User: How does a nanobody grip a helical surface where greasy side chains lie among glutamates and lysines? It has to cover the former without stranding the charges away from water.

The target is a STAS domain-containing protein from Leptotrichiaceae: MDNFLYAKLNNEYVFKICGKATMKNSKIFSDFVDDKINESEGISFDMSETTYMDSTFLGLVAKYSIDVKMNKGKSLVILNPSEEAYMFLKQTGIIKFIELISKEDISNYTEHISGNDFSNMDEKSKYILEMHEILMGLNEENEKVFKPVVDAMKKVIK

The starting nanobody, numbered sequentially rather than by an antibody scheme, is: EVQLVESGGGLVQPGGSLRLSCAASGFTFKYYIMSWVRQAPGKGLEWIGRIWLNGNTNYNPSLKSLVTISRDNSKNTLYLQMNSLRAEDTATYYCARAYPFGSSGIGDLGIWGQGTTVTVSS

Predicted complex (target, then binder):
């Protein structure tokens, strides 16, 4: 139910995000995307079956929107966002940095993304902090919303 | 509290070089896009360029041959190298923290430093 799929279309990768995307599965997704992003001209996220995204995963989406823009001069593409996905992207301001596209379903998703979770709590905590730092840096509103959470995390992680 | 403090300004002769520094504190420097802006006496603000998290840069095309922006994330410091300076480069130079709106310019800048003054004169 909660899973990640991918397909290669021409010189681009499309990643489908099914169900809930959270701190519990963000590392599996990011490790795989990081492996593919340098060999492509761009990446797209299909959010047609996305039901929920927490702030950790939204920070990861923000990270890729920045990475694609700064490294490739292109916008990260979000395909067919569900109503829930659209609302999360809008609330965090990510929507200003991405391109939304409506398109027929990509029916040839043949590959399932799998991988390893965090090896320890310290690694997990640092990852979560990083995603929130990135989200905080997107705009003034996010800085206000996320600064207390980030400050609290920094005290614990020391 | 977020602070940006520029330094390295001063008097320099035409044709000379100068390196400006911007010390950042109160935020996690490595996660922010940074920019340099200048203001010549009696003129408007002129965007010089920006540097992304990974060190990639974009420059104002009119200044591209004169300037190099770099950053040292381990020292929380932003740099502006200027070469072949001319009298028209006399200005107050500001560093600023930027948001990723995808276009160059002053409109995406949040926090500014106080500036450092560069005077190019014989």

Reply: Structures and outcomes here are all computed, not measured. The binder's CDR1 lies against target Glu130, Glu133 and Ile134, and CDR2 meets target Met70 and Asn71. CDR3 covers the target's hydrophobic Ile66, Phe97 and Leu138, while binder Arg97 pairs with target Glu143. Each design mutates the parent, the best binder so far.

User: Which way do threonine 57 to alanine and phenylalanine 101 to glycine move binding?

Reply: Sharply downward, in the prediction. Binder Phe101 rests against target Lys96 and Phe97, while Thr57 has no lasting contact. The variant cannot be placed reliably, and neither mutation can be blamed alone.

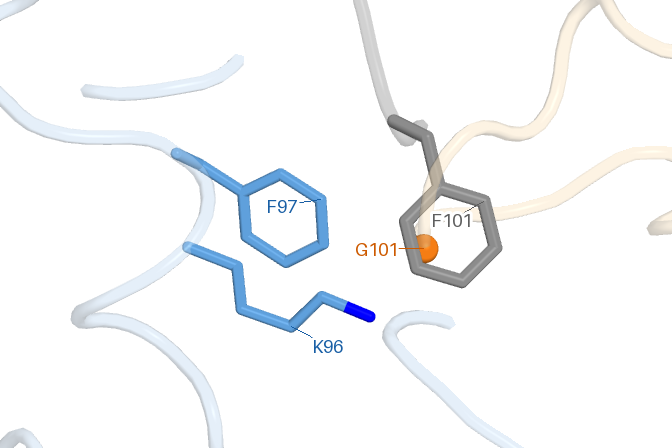
Phenylalanine 101 to glycine on the parent's pose, with the old side chain gray, the new residue orange, and target Lys96 and Phe97 blue. In every panel, a dashed line is a polar contact in that particular model; some don't hold up in repeat predictions, and the text doesn't count them.

User: With tryptophan 52 to leucine and proline 100 to valine, is binding tighter or looser?

Reply: Tighter, as modelled, and this becomes the parent. Binder Trp52 touches target Ile66, Lys69 and Met70, whereas leucine keeps only Met70. Val100 retains proline's packing against target Ile66, Phe97 and Leu138 and adds a backbone hydrogen bond to Gly137. Unlike proline, valine has a backbone NH to donate, which may help, though the two mutations share the credit.

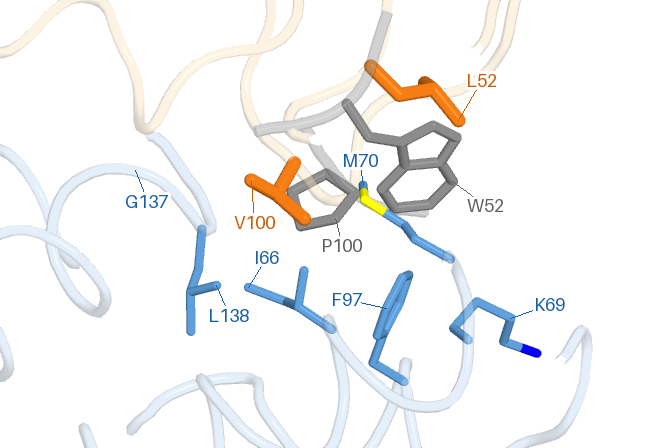
Tryptophan 52 to leucine and proline 100 to valine, with target Ile66, Met70, Phe97 and Gly137.

User: Suppose tyrosine 32 goes to histidine and tyrosine 99 to serine. Is that an upgrade?

Reply: No, a large predicted downgrade, with no dependable placement. Both binder tyrosines hydrogen-bond to target Glu143, and Tyr99 also lies along target Gly137 through Glu140. The shorter replacements probably cannot maintain that network.

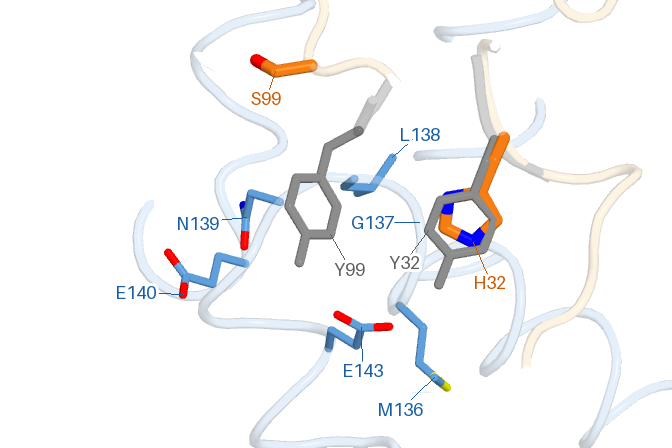
Tyrosine 32 to histidine and tyrosine 99 to serine on the parent's pose, near target Gly137 and Glu143.

User: Would lysine 30 to arginine with phenylalanine 101 to glycine disrupt binding?

Reply: No, it enhances predicted binding, and both carry forward. Binder position 30 has no steady contact either way. In this parent, Phe101 touches target Gly93, Ile94, Phe97 and Leu138, while glycine only grazes Phe97, so contacts don't explain the gain. Gly101 fares badly in the starting binder alongside Ala57, suggesting that context matters.

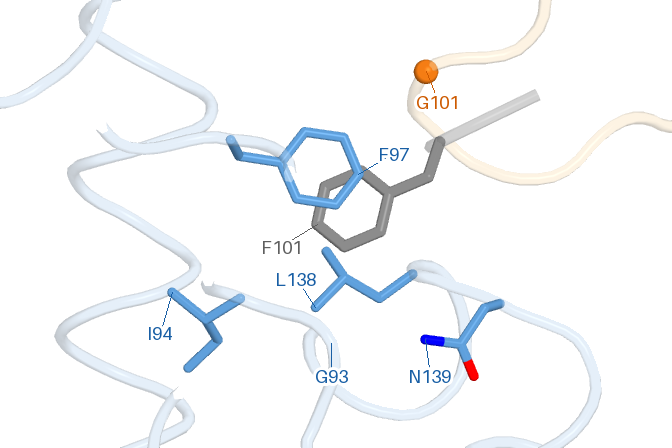
Phenylalanine 101 to glycine, with target Gly93, Ile94, Phe97 and Leu138.

User: In what direction, if any, do threonine 28 to serine and asparagine 58 to aspartate move binding?

Reply: Predicted binding stays about level, so the parent stands. Binder Ser28 keeps threonine's hydroxyl and its hydrogen bonds to target Glu133 and Lys154. Neither residue at 58 engages the target.

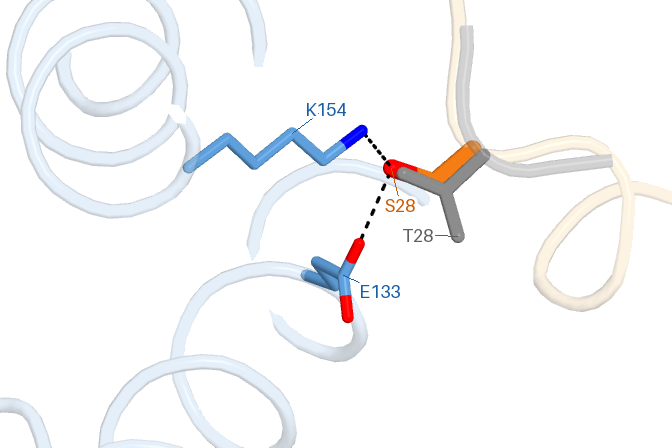
Threonine 28 to serine, with target Glu133 and Lys154.

User: Do tyrosine 32 to serine, asparagine 54 to tyrosine and tyrosine 99 to histidine tighten or loosen the hold?

Reply: They loosen it greatly in the model, and the binder sits differently. Its Ser32 and His99 lose the tyrosines' contacts, including target Glu143. Position 54 leaves target Met70 and Asn71 for Ser65, Ile66, Phe97 and Leu138, apparently too little compensation.

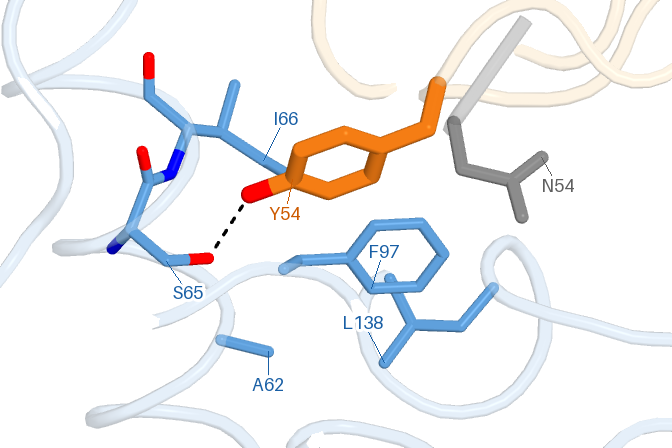
Asparagine 54 to tyrosine, with the parent laid onto the new pose, near target Ser65, Ile66 and Phe97.

User: Would threonine 28 to tyrosine, tyrosine 99 to lysine and valine 100 to histidine be an upgrade?

Reply: No, a steep computed downgrade, without a trustworthy pose. The binder gives up a small hydroxyl residue beside target Glu133, a ring beside Glu143 and a hydrophobic side chain against Ile66 and Phe97. Any of these losses could matter.

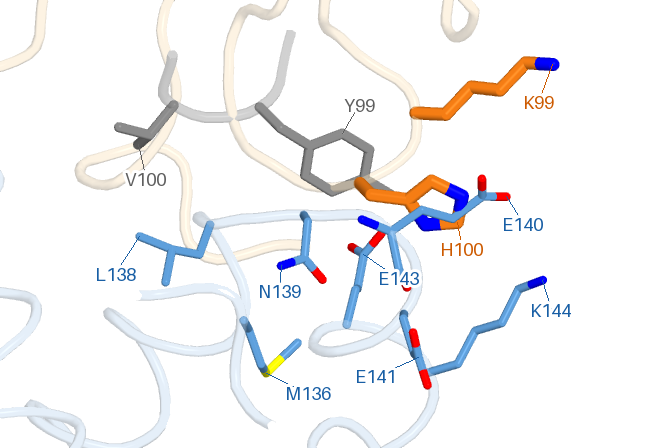
Tyrosine 99 to lysine and valine 100 to histidine on the parent's pose, near target Leu138, Glu140 and Glu143.

User: Do tyrosine 31 to lysine and leucine 53 to isoleucine disrupt binding?

Reply: Yes, severely in the prediction, which finds no reliable arrangement. Binder Tyr31 hydrogen-bonds to target Glu130 and lies over Glu133 and Ile134, while Leu53 touches target Met70. Lysine's complementary charge may not replace a ring, and isoleucine's earlier branch may fit poorly.

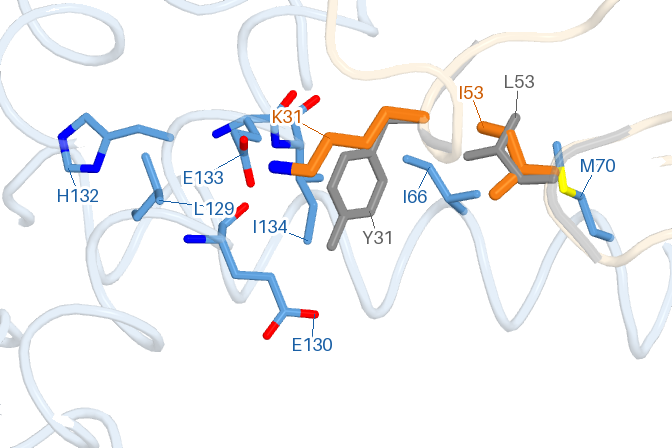
Tyrosine 31 to lysine and leucine 53 to isoleucine on the parent's pose, near target Met70, Glu130 and Ile134.

User: Where do threonine 28 to alanine, valine 100 to leucine and glycine 110 to histidine take binding?

Reply: Nowhere much, as computed, and the parent stays. Binder Ala28 still touches target Glu133 but loses both hydrogen bonds, suggesting they are dispensable. Leu100 reproduces valine's contacts, and position 110 remains unengaged.

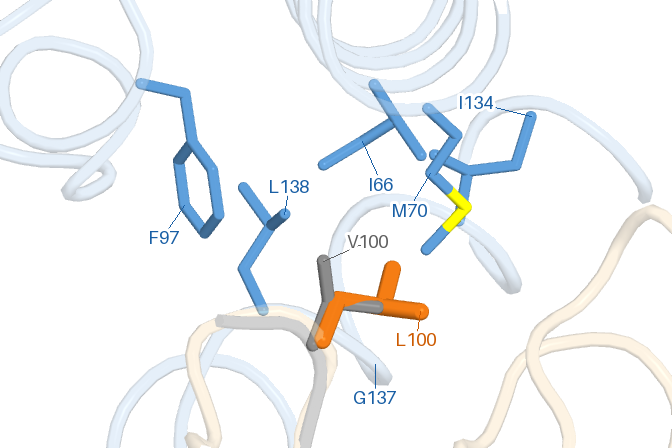
Valine 100 to leucine, with target Ile66, Phe97, Gly137 and Leu138.

User: Is binding tighter or looser with tyrosine 31 to glutamate and leucine 53 to phenylalanine?

Reply: Far looser, by prediction, and the pose is uncertain. Binder Glu31 would replace a ring with negative charge beside target Glu130 and Glu133, and Phe53 might crowd target Met70.

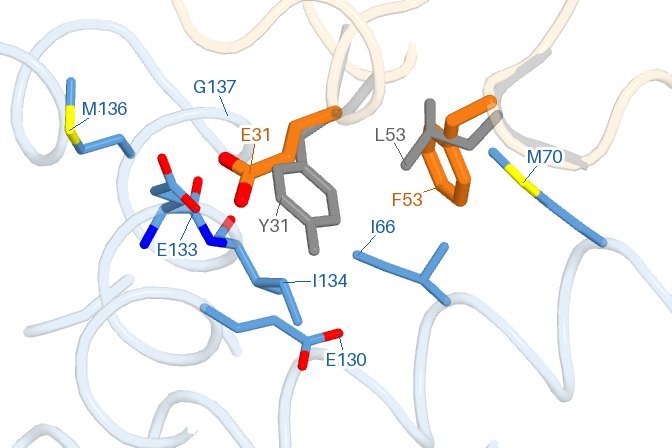
Tyrosine 31 to glutamate and leucine 53 to phenylalanine on the parent's pose, near target Met70, Glu130 and Glu133.

User: Take glycine 26 to tyrosine, tyrosine 31 to leucine and leucine 53 to glutamate. An upgrade?

Reply: No, a major modelled downgrade, with no settled placement. Binder Gly26 has no steady contact to lose. Leu31 cannot make tyrosine's hydrogen bond to target Glu130, and Glu53 would bring charge against the target's greasy Met70.

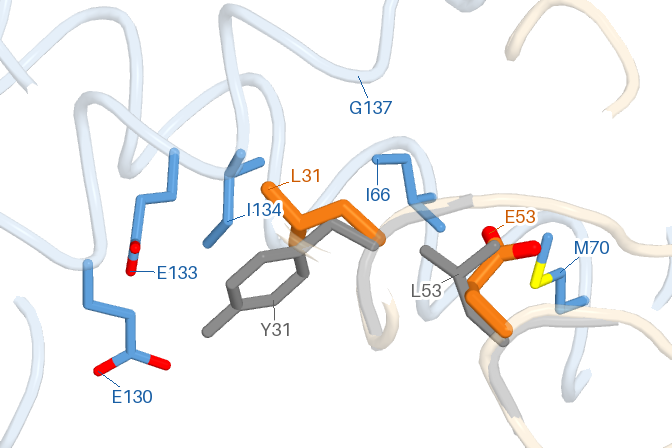
Tyrosine 31 to leucine and leucine 53 to glutamate on the parent's pose, near target Met70, Glu130 and Ile134.

User: Would threonine 28 to serine with asparagine 54 to isoleucine disrupt binding?

Reply: Yes, predicted binding suffers badly, leaving no credible pose. Binder Ser28 is tolerated in an earlier design, so suspicion falls on Ile54, whose side chain cannot make asparagine's hydrogen bond to target Asn71.

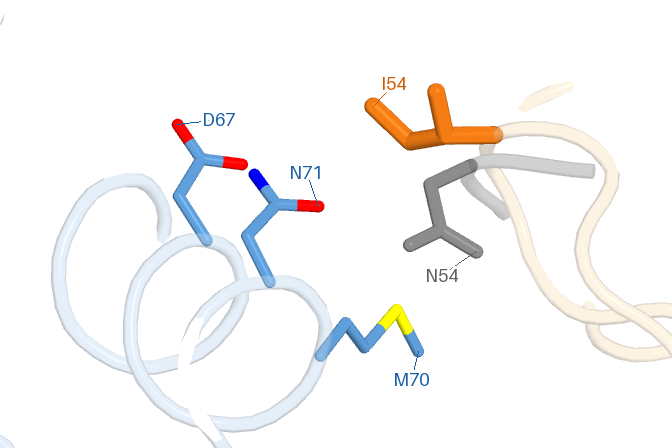
Asparagine 54 to isoleucine on the parent's pose, near target Met70 and Asn71.

User: Which way does binding go with asparagine 54 to phenylalanine and tyrosine 99 to glutamine?

Reply: Downward in the model, with an altered pose. Binder Phe54 trades target Met70 and Asn71 for Ser65, Ile66, Phe97 and Leu138, while Gln99 keeps none of tyrosine's contacts. As with binder Tyr54, the ring may compete for the patch that Val100 normally covers.

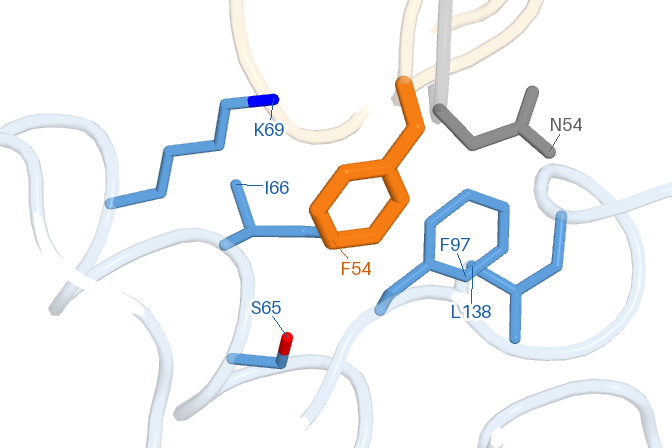
Asparagine 54 to phenylalanine, with the parent laid onto the new pose, near target Ile66, Phe97 and Leu138.

User: Do valine 100 to leucine and serine 104 to aspartate make binding tighter or looser?

Reply: Much looser, as predicted, with no convincing placement. Binder Leu100 keeps valine's contacts in an earlier design, which points to Asp104 or the combination. Ser104 has no steady target contact, so the cause is unclear.

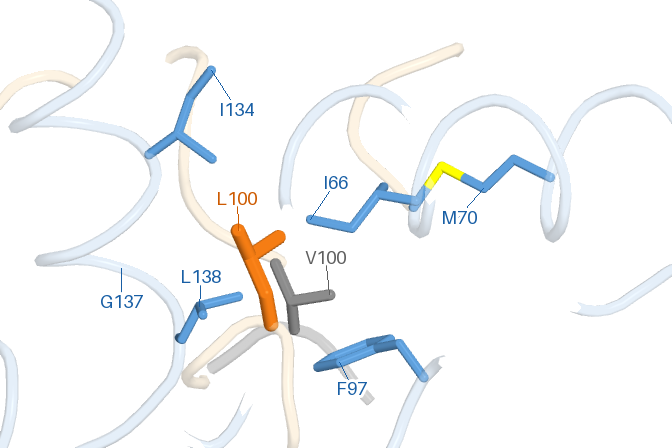
Valine 100 to leucine, with target Ile66, Met70, Phe97 and Leu138.

User: Suppose leucine 52 goes to asparagine and tyrosine 99 to aspartate. Does that upgrade binding?

Reply: No, the expected downgrade is large and the pose unresolved. Binder Asn52 offers target Met70 less hydrophobic surface, and Asp99 replaces a ring with a charge that target Glu140 and Glu143 probably repel.

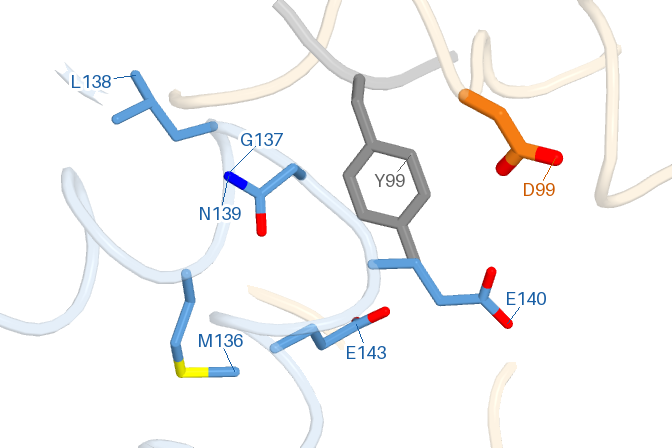
Tyrosine 99 to aspartate on the parent's pose, near target Asn139, Glu140 and Glu143.

User: Is binding disrupted by threonine 28 to lysine, tyrosine 31 to serine and leucine 53 to serine?

Reply: Yes, heavily in the computation, and no firm pose emerges. The binder's new serines probably forfeit packing against target Ile134 and Met70, while Lys28 would sit near target Lys154, a like charge.

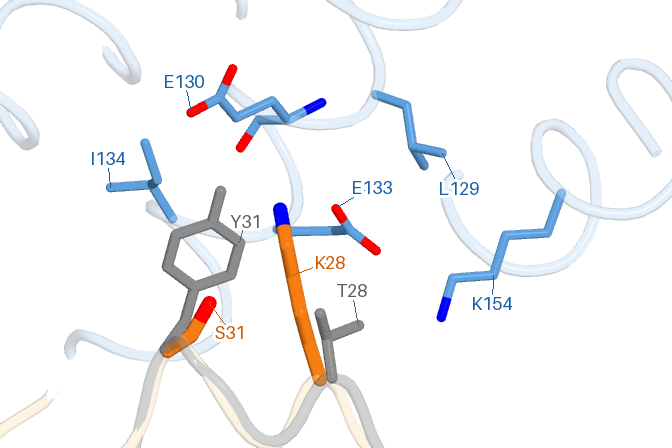
Threonine 28 to lysine and tyrosine 31 to serine on the parent's pose, near target Glu133, Ile134 and Lys154.

User: In what direction do threonine 28 to serine, glycine 101 to aspartate and glycine 102 to serine move binding?

Reply: Upward, by prediction, and all three are kept. Where glycine only brushes target Phe97, binder Asp101 packs against it, forms a salt bridge with target Lys96 and makes a backbone hydrogen bond to Leu138. Binder Ser28 keeps its bond to target Glu133 but loses Lys154, binder Tyr31 loses its bond to target Glu130, and position 102 stays unengaged. Asp101 plausibly drives the gain, though no design isolates it.

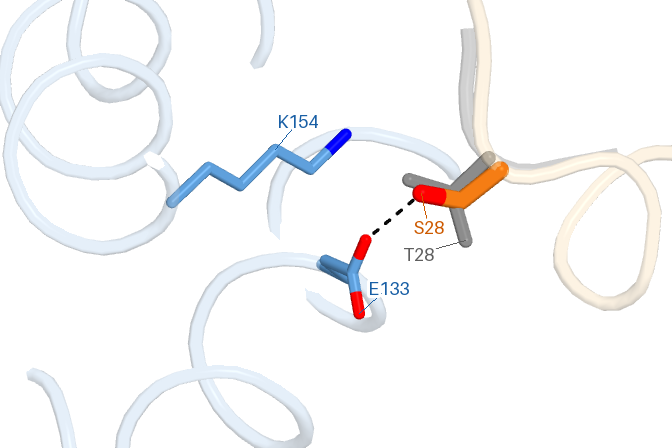
Threonine 28 to serine, with target Glu133 and Lys154.

User: Which design comes out best, and what does this target want?

Reply: That last design, with a confidently modelled interface and far better predicted binding than the start. It carries Ser28, Arg30, Leu52, Val100, Asp101 and Ser102: EVQLVESGGGLVQPGGSLRLSCAASGFSFRYYIMSWVRQAPGKGLEWIGRILLNGNTNYNPSLKSLVTISRDNSKNTLYLQMNSLRAEDTATYYCARAYVDSSSGIGDLGIWGQGTTVTVSS

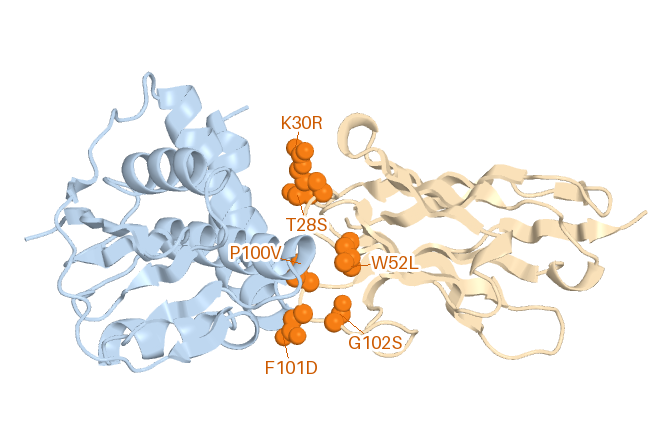
The final complex, target pale blue and binder pale orange, with side chains that differ from the start as orange spheres.

The predictions favor binder tyrosines at 31, 32 and 99 along the target's glutamate-rich stretch, with binder Tyr32, Tyr99 and Arg97 converging on target Glu143. They favor leucines at 52 and 53 against target Met70, and asparagine at 54 to bond with target Asn71. Position 100 suits an aliphatic residue whose backbone can bond to target Gly137, and 101 suits aspartate beside target Lys96. Position 28 tolerates several small residues.

They disfavor designs that replace those tyrosines, Leu53 or Asn54, or that put acids beside the target's glutamates. Because every design combines mutations, each single-position preference remains an inference.